# Nanobody changes against a STAS/SEC14 domain-containing protein

Target, a STAS/SEC14 domain-containing protein: MKFFREAEPDIFVATGQLITEQDGQDWVAEYDRLLARDRPMVVIAHAEDRPQPPAGKPMILWMKAHKADLGRLVKQTIYVVVDATERAEMERALPGRAKASPYPMALAASEAEAIAAARRNL

Starting nanobody, numbered sequentially along the chain: EVQLVESGGGLVQPGGSLRLSCAASGFTFSDYDMSWVRQAPGKGLEWIGRISSGGSTAYNPSLKSLVTISRDNSKNTLYLQMNSLRAEDTATYYCARLGILPGDELYWGQGTTVTVSS

Co-folded model of the target and the binder:
């Protein structure tokens, strides 16, 4: 997969730049394959890979269309934010953002921390 | 309601410079990353760059030397400075509010048109 790797059973890490519309479409197709497994999972994403508008458009449409499956199968999405200042800013915004989210959300300072947290939520 | 209004477009000669503005309202501007994108006639959307809430920037590598993104949080305004303009830079330019997390709603302005022609 271009955007997802299985770091441990049912723990997926999303990485890679999301710049073009095709990037967003490829991401959606890969996430669809993860949902098709029909198994509880945790997704880890990196703040540095947040989608730009051309990629974000197909991703938002897809997430809206799949809210029920995302809520049922994705036990948590953990967002890695290495920069402490940026992480503090996102922590303040998180409660409001989480209301619109189909899944529980959390932040982590590193991928290793995110994986450890993911184990606890499976 | 979230509103983004671009301005500053117009006709400019090759080699010229132009500064676009984006006036934001209906949200806490200083909390959000912002982006510029453009669409040339008959083409798809092209990402220009982004600026974080804290002011750090990233650019499309093909445009990096020609553009500068800045923001003035006290005026709720996003800027795009473009230099050394070429005919291929003719496009409608849009500002966008980026989500804080993946899957956040995207908001776009109506666009401002830049025409580079001698």
């Amino acid at each position: 997969m271009k955007f997802f790797r299985e770091a441990e059973p049912d723990i997926f890490v999303a990485t890679g730049q999301l710049i073009t519309e095709q990037d967003g479409q490829d991401w959606v197709a890969e996430y669809d394959r993860l949902l098709a497994r029909d198994r509880p999972m945790v997704v880890i994403a990196h703040a540095e890979d947040r989608p730009q508008p051309p990629a974000g458009k197909p991703m938002i449409l897809w997430m809206k269309a799949h809210k029920a499956d995302l809520g049922r199968l994705v036990k948590q999405t953990i967002y890695v934010v290495v920069d402490a200042t940026e992480r503090a800013e996102m922590e303040r915004a998180l409660p409001g953002r989480a209301k619109a989210s189909p899944y529980p959300m959390a932040l982590a300072a590193s991928e290793a921390e995110a994986i450890a947290a993911a184990r606890r939520n499976l | 309601e979230v509103q983004l209004v671009e301005s500053g477009g117009g006709l400019v000669q090759p080699g010229g410079s132009l500064r676009l503005s984006c006036a934001a309202s209906g949200f806490t501007f200083s909390d959000y990353d912002m982006s510029w994108v453009r669409q040339a006639p008959g083409k798809g959307l092209e990402w220009i760059g982004r600026i974080s809430s804290g002011g750090s920037t990233a650019y499309n590598p093909s445009l990096k030397s020609l553009v500068t993104i800045s923001r003035d949080n006290s005026k709720n305004t996003l800027y795009l400075q473009m230099n050394s303009l070429r005919a291929e830079d003719t496009a409608t330019y849009y500002c966008a509010r980026l989500g804080i997390l993946p899957g956040d709603e995207l908001y776009w302005g109506q666009g401002t048109t830049v025409t580079v022609s001698s």

All structures and outcomes here are computed predictions, and none has been measured.

## 1. D31I

The starting design has no reliable pose, so the contacts of its CDR1 residue D31 are unknown. What does isoleucine do here?

Result: Computed binding goes up, and this mutant becomes the working design. A pose emerges with I31 against target E89. Removing a negative charge beside that glutamate probably relieves repulsion.

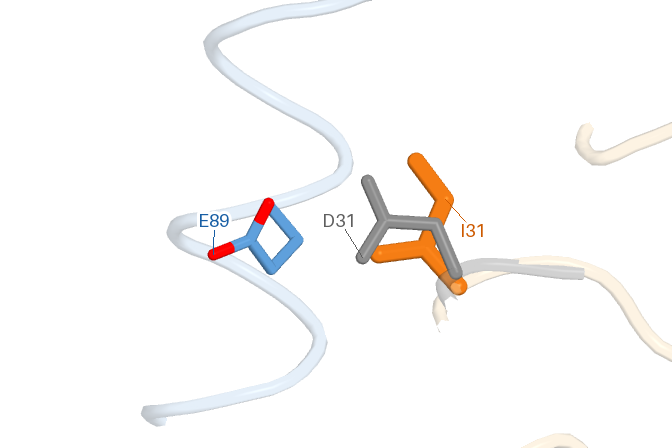
D31I near target E89, with the old binder overlaid on the new pose, the old side chain gray, the new one orange and target residues blue. Here and below, any dashes link polar atoms that lie close in one sampled model; the discussion ignores those that don't recur across predictions.

## 2. S35F and G103W

In CDR1, S35 hydrogen-bonds to target Q52 and rests against P53. In CDR3, G103 grazes target I60 and M63. What if both become aromatic?

Result: Predicted affinity is far lower, and the changes are dropped. No dependable pose remains. Phenylalanine cannot make serine's hydrogen bond, and either bulky ring may crowd the interface.

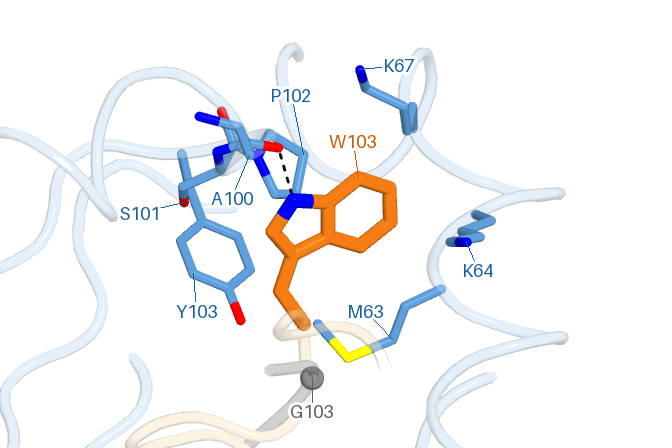
G103W with target M63, K64, K67 and A100 through Y103.

## 3. Y32D

CDR1 residue Y32 only brushes target R97. How does aspartate fare in its place?

Result: The change is expected to hurt, so Y32 stays. The mutant cannot be placed reliably. So faint a contact hardly explains the loss, though the ring may support the binder's own loops.

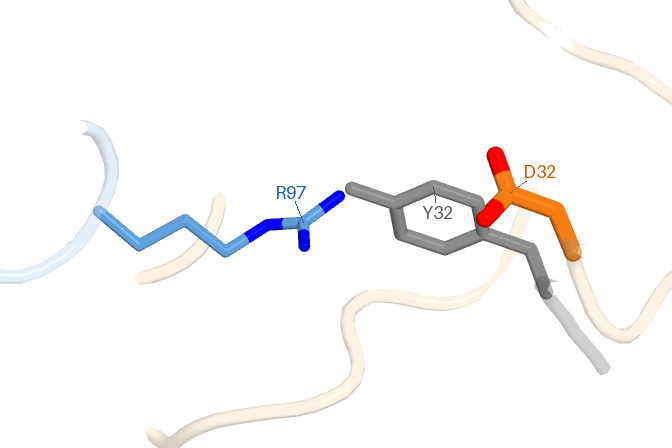
Y32D beside target R97.

## 4. L98S and E105V

In CDR3, L98 lies against target Q52 and P53, while E105 forms a salt bridge with target K64. What follows from serine and valine here?

Result: Computed binding goes down, and neither change is kept. The pose becomes uncertain. Serine offers less nonpolar surface and valine cannot pair with lysine, so either could be responsible.

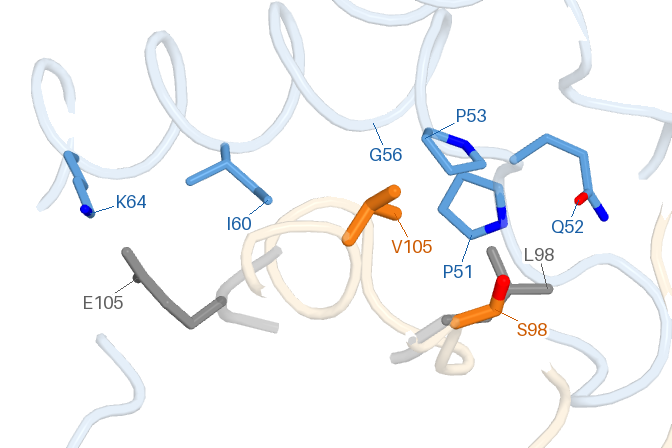
L98S and E105V overlaid on the earlier design's pose, with target Q52, P53, I60 and K64.

## 5. L101R and D104Q

CDR3 residue L101 contacts target Y79, R97 and M105, and binder D104 forms a salt bridge with that same arginine. How do arginine at 101 and glutamine at 104 compare?

Result: Predicted affinity is lower, and the working design stands. There is no trustworthy pose to inspect. Adding a positive charge near target R97 while removing its acidic partner is plausibly unfavorable.

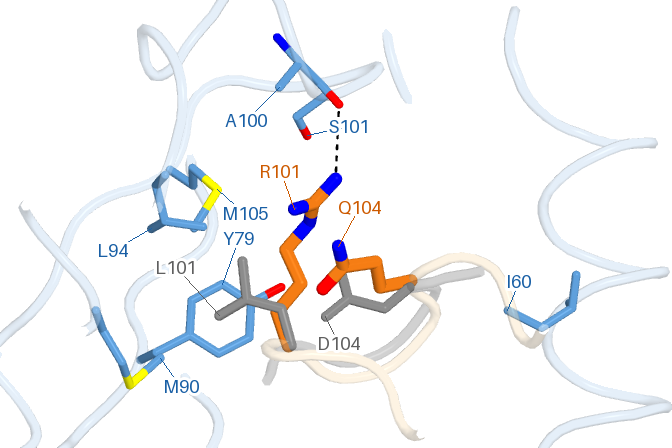
L101R and D104Q with target Y79, M90, L94 and M105.

## 6. R97D

The binder's R97, in CDR3, sits close to the target's own R97, a like charge. What does reversing the binder's charge do?

Result: Computed binding falls, so the arginine stays. The mutant has no reliable pose, and the contacts do not explain why removing an apparent repulsion fails. Binder R97 may help shape its loop.

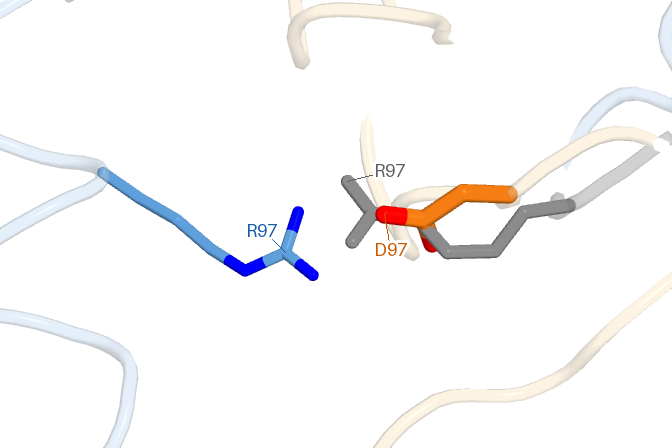
Binder R97D near target R97.

## 7. D33W and G54R

CDR1 residue D33 forms a salt bridge with target R50, while G54 in CDR2 has no lasting target contact. What happens with tryptophan and arginine?

Result: Predicted affinity is far higher, and both changes enter the working design. W33 lies against target E48, R50 and E86 and hydrogen-bonds to E86. Binder R54 forms a salt bridge with target D83. The pair seems to suit this largely acidic patch, outweighing the loss of the old salt bridge and of a hydrogen bond from the binder's G99 backbone to target R50.

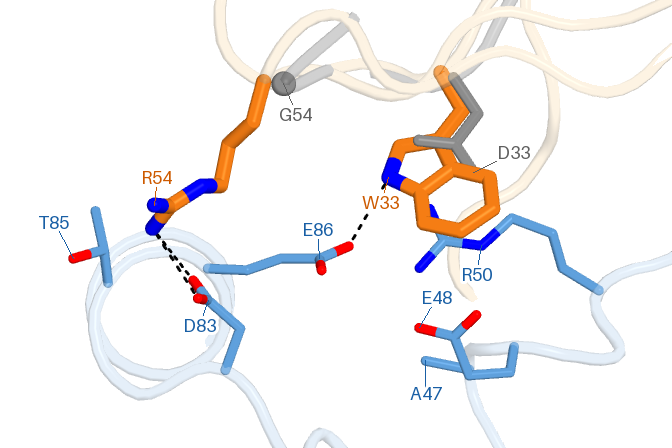
D33W and G54R with target E48, R50, D83 and E86.

## 8. W33Y and R54S

Binder W33 covers target E48, R50 and E86, and binder R54 pairs with target D83. How do the smaller tyrosine and serine compare?

Result: The pair is expected to hurt and is not adopted. Y33 touches only target R50, and S54 makes no steady contact. Losing the acidic patch probably costs more than is recovered by new backbone hydrogen bonds from binder G99 and P102.

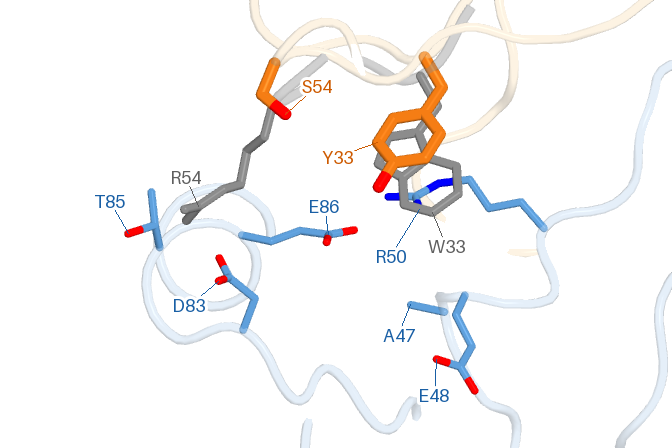
W33Y and R54S with target E48, R50, D83 and E86.

## 9. L101F and P102L

In CDR3, L101 touches target Y79 and M105, and P102 also meets Y79. What is the effect of phenylalanine followed by leucine?

Result: Computed binding goes up sharply, and both changes carry forward. F101 nestles among target Y79, M90, A93, L94, R97 and M105. L102 reaches target W27, P51, M63 and Y79, while its backbone hydrogen-bonds to target Y79 and R97. Fuller packing of this mostly hydrophobic pocket likely contributes, as may the backbone NH freed by replacing proline.

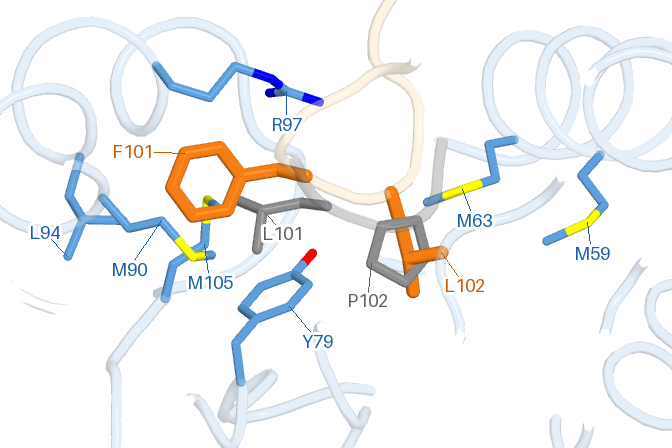
L101F and P102L with target M63, Y79, M90, L94, R97 and M105.

## 10. I100M and L106Y

CDR3 residues I100 and L106 rest on target M90 and P53, respectively. What do methionine and tyrosine do here?

Result: Predicted affinity is higher, and the working design takes both. M100 still meets target M90. Y106 spreads across target P51, Q52, P53, G56 and I60 and hydrogen-bonds to the P51 backbone, although binder L98 loses touch with Q52. Tyrosine's reach is a plausible cause, but neither change is tested alone.

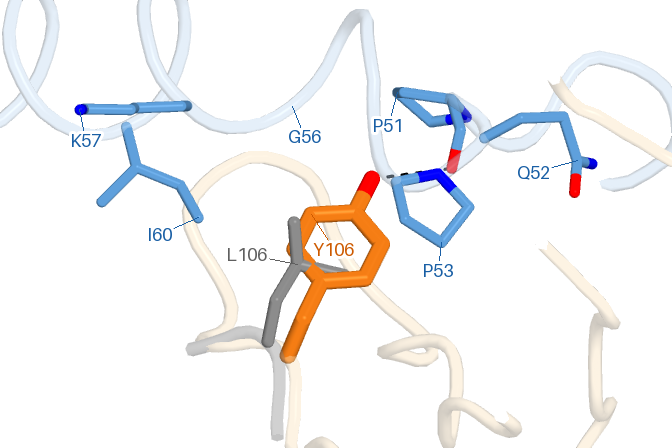
L106Y with target P51, Q52, P53, G56 and I60.

## 11. G103D

Binder G103 lightly touches target I60, M63 and R97. What does an acidic side chain do at this CDR3 position?

Result: Computed binding is essentially unchanged, and glycine stays. D103 contacts target M63 and makes a salt bridge and a backbone hydrogen bond with target R97. However, binder L102 loses its hydrogen bond to that arginine and its contact with target W27, and binder Y106 leaves target Q52. Gains and losses appear to cancel.

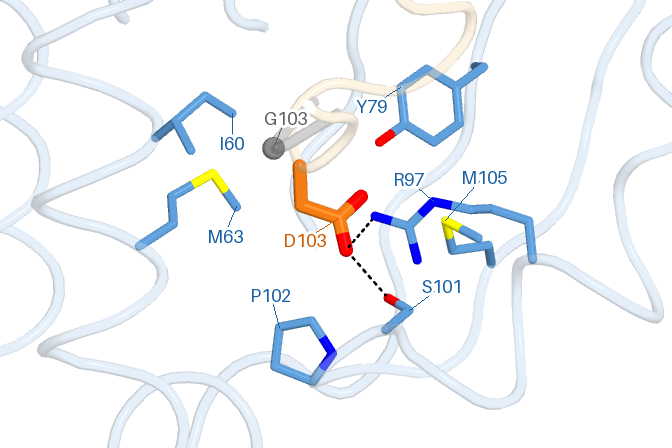
G103D with target I60, M63, Y79 and R97.

## 12. S53H and D104M

In CDR2, S53 skims target E86 and E89. In CDR3, D104 pairs with target R97. How do histidine and methionine fare?

Result: Predicted affinity is much lower, and both are discarded. H53 meets target D83 and E86, hydrogen-bonding to D83, but M104 only grazes target M63, A100 and S101. Binder E105 now pairs with target R97, while binder W33 and L102 each lose contacts. Removing D104 may unsettle CDR3, though histidine could share the blame.

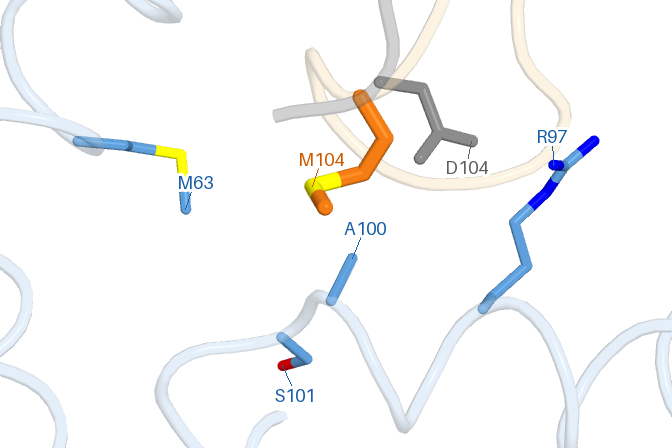
D104M with target M63, R97, A100 and S101.

## 13. R54Q and A96Y

Binder R54 forms a salt bridge with target D83 and touches T85. A96, at the start of CDR3, sits against target P53. What comes of glutamine and tyrosine?

Result: Predicted affinity stays about level, so the working design is retained. Q54 has only faint contacts, while Y96 keeps target P53 and adds a hydrogen bond to target K57. That gain may offset the lost salt bridge and the reduced packing of binder S35, V37 and W108 around target P53 and P54.

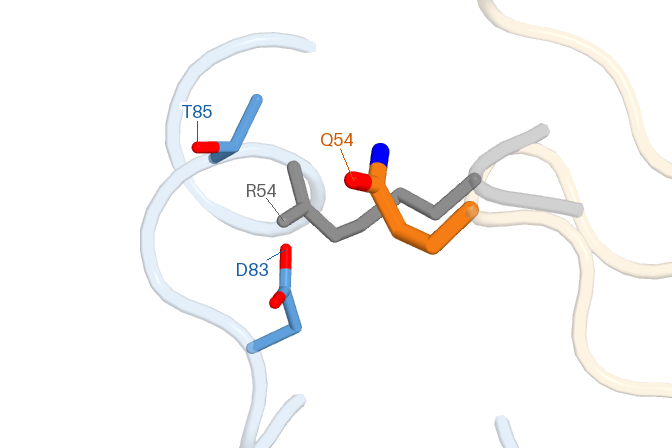
R54Q beside target D83 and T85.

## 14. W33A and R50P

Binder W33 contacts target E48, R50 and E86, and the binder's own R50, in CDR2, leans on target Q52. What happens with alanine and proline?

Result: Computed binding goes down steeply, and neither is kept. A33 scarcely reaches target R50. P50 still touches target Q52, but binder S35, V37 and R54 lose packing. The missing ring, backbone strain from proline, or both could account for this.

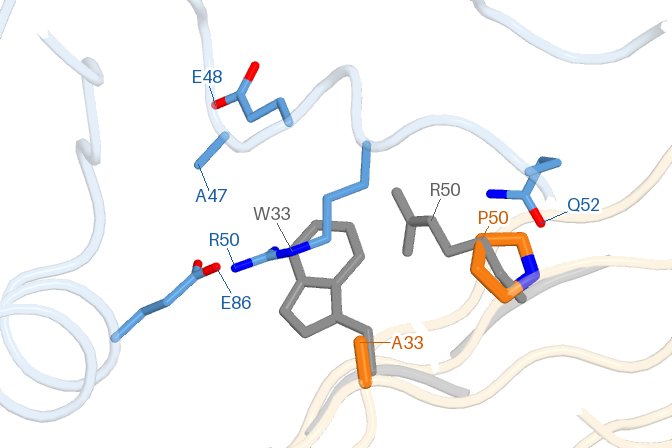
Binder W33A and R50P with target E48, R50, Q52 and E86.

## 15. F101H and L102D

Binder F101 sits among target Y79, M90, L94, R97 and M105, and binder L102 meets target W27, P51, M63 and Y79. How do histidine and aspartate compare?

Result: These changes are expected to hurt and are left out. H101 keeps target Y79 and M105 and hydrogen-bonds to the target's R97 backbone. D102 retains only target M63 and a backbone hydrogen bond to Y79. Polar groups probably compensate poorly for the lost hydrophobic packing.

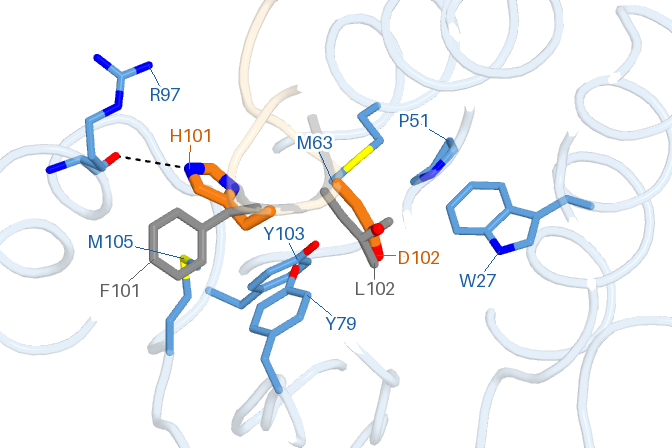
F101H and L102D with target W27, P51, M63, Y79, R97 and M105.

## 16. R50L and F101N

Binder R50 touches target Q52, while binder F101 occupies the pocket around target Y79, M90 and L94. What is the effect of leucine and asparagine?

Result: Predicted affinity is far lower, and the working design stands. L50 still meets target Q52. N101 keeps target Y79, R97 and M105 but misses M90 and L94, and binder S35, V37 and L102 also lose contacts. An underfilled pocket is a likely factor, though R50L may contribute.

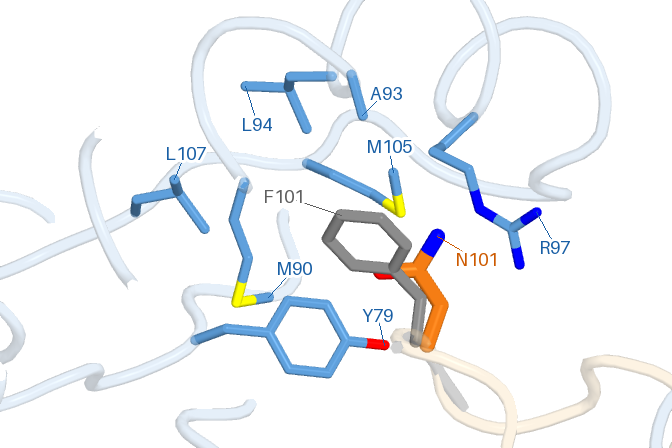
F101N with target Y79, M90, L94, R97 and M105.

## What this target wants from a binder

The best design carries D31I, D33W, G54R, I100M, L101F, P102L and L106Y. Its interface is modelled with confidence, and its predicted affinity is far higher than that of the start.

Final sequence: EVQLVESGGGLVQPGGSLRLSCAASGFTFSIYWMSWVRQAPGKGLEWIGRISSRGSTAYNPSLKSLVTISRDNSKNTLYLQMNSLRAEDTATYYCARLGMFLGDEYYWGQGTTVTVSS

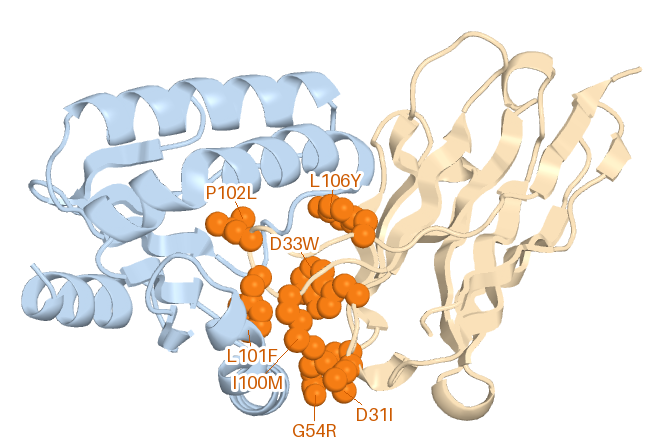
The final complex, with the target pale blue, the binder pale orange and side chains that differ from the start as orange spheres.

The predictions favor large hydrophobic side chains in CDR3: phenylalanine at 101 and leucine at 102 for the pocket around target Y79, with M100 alongside. Nearby, acidic D104 and E105 pair with target R97 and K64.

The target's P51 to P54 stretch is held by binder Y106 and a small polar S35, together with R50, A96, L98 and framework residues V37, L45, W47 and W108. Facing the target's acidic E48, D83, E86 and E89, the predictions favor uncharged I31, aromatic W33 and basic R54, although a mutant with Q54 and Y96 does about as well.

They disfavor aspartate at binder positions 31, 32 and 97. Judging from paired changes only, they also argue against polar residues at 101 and 102, shrinking W33 or L98, replacing binder R50, removing the acids at 104 and 105, and bulky rings at 35 and 103. A new salt bridge or hydrogen bond need not raise predicted affinity when it displaces existing contacts.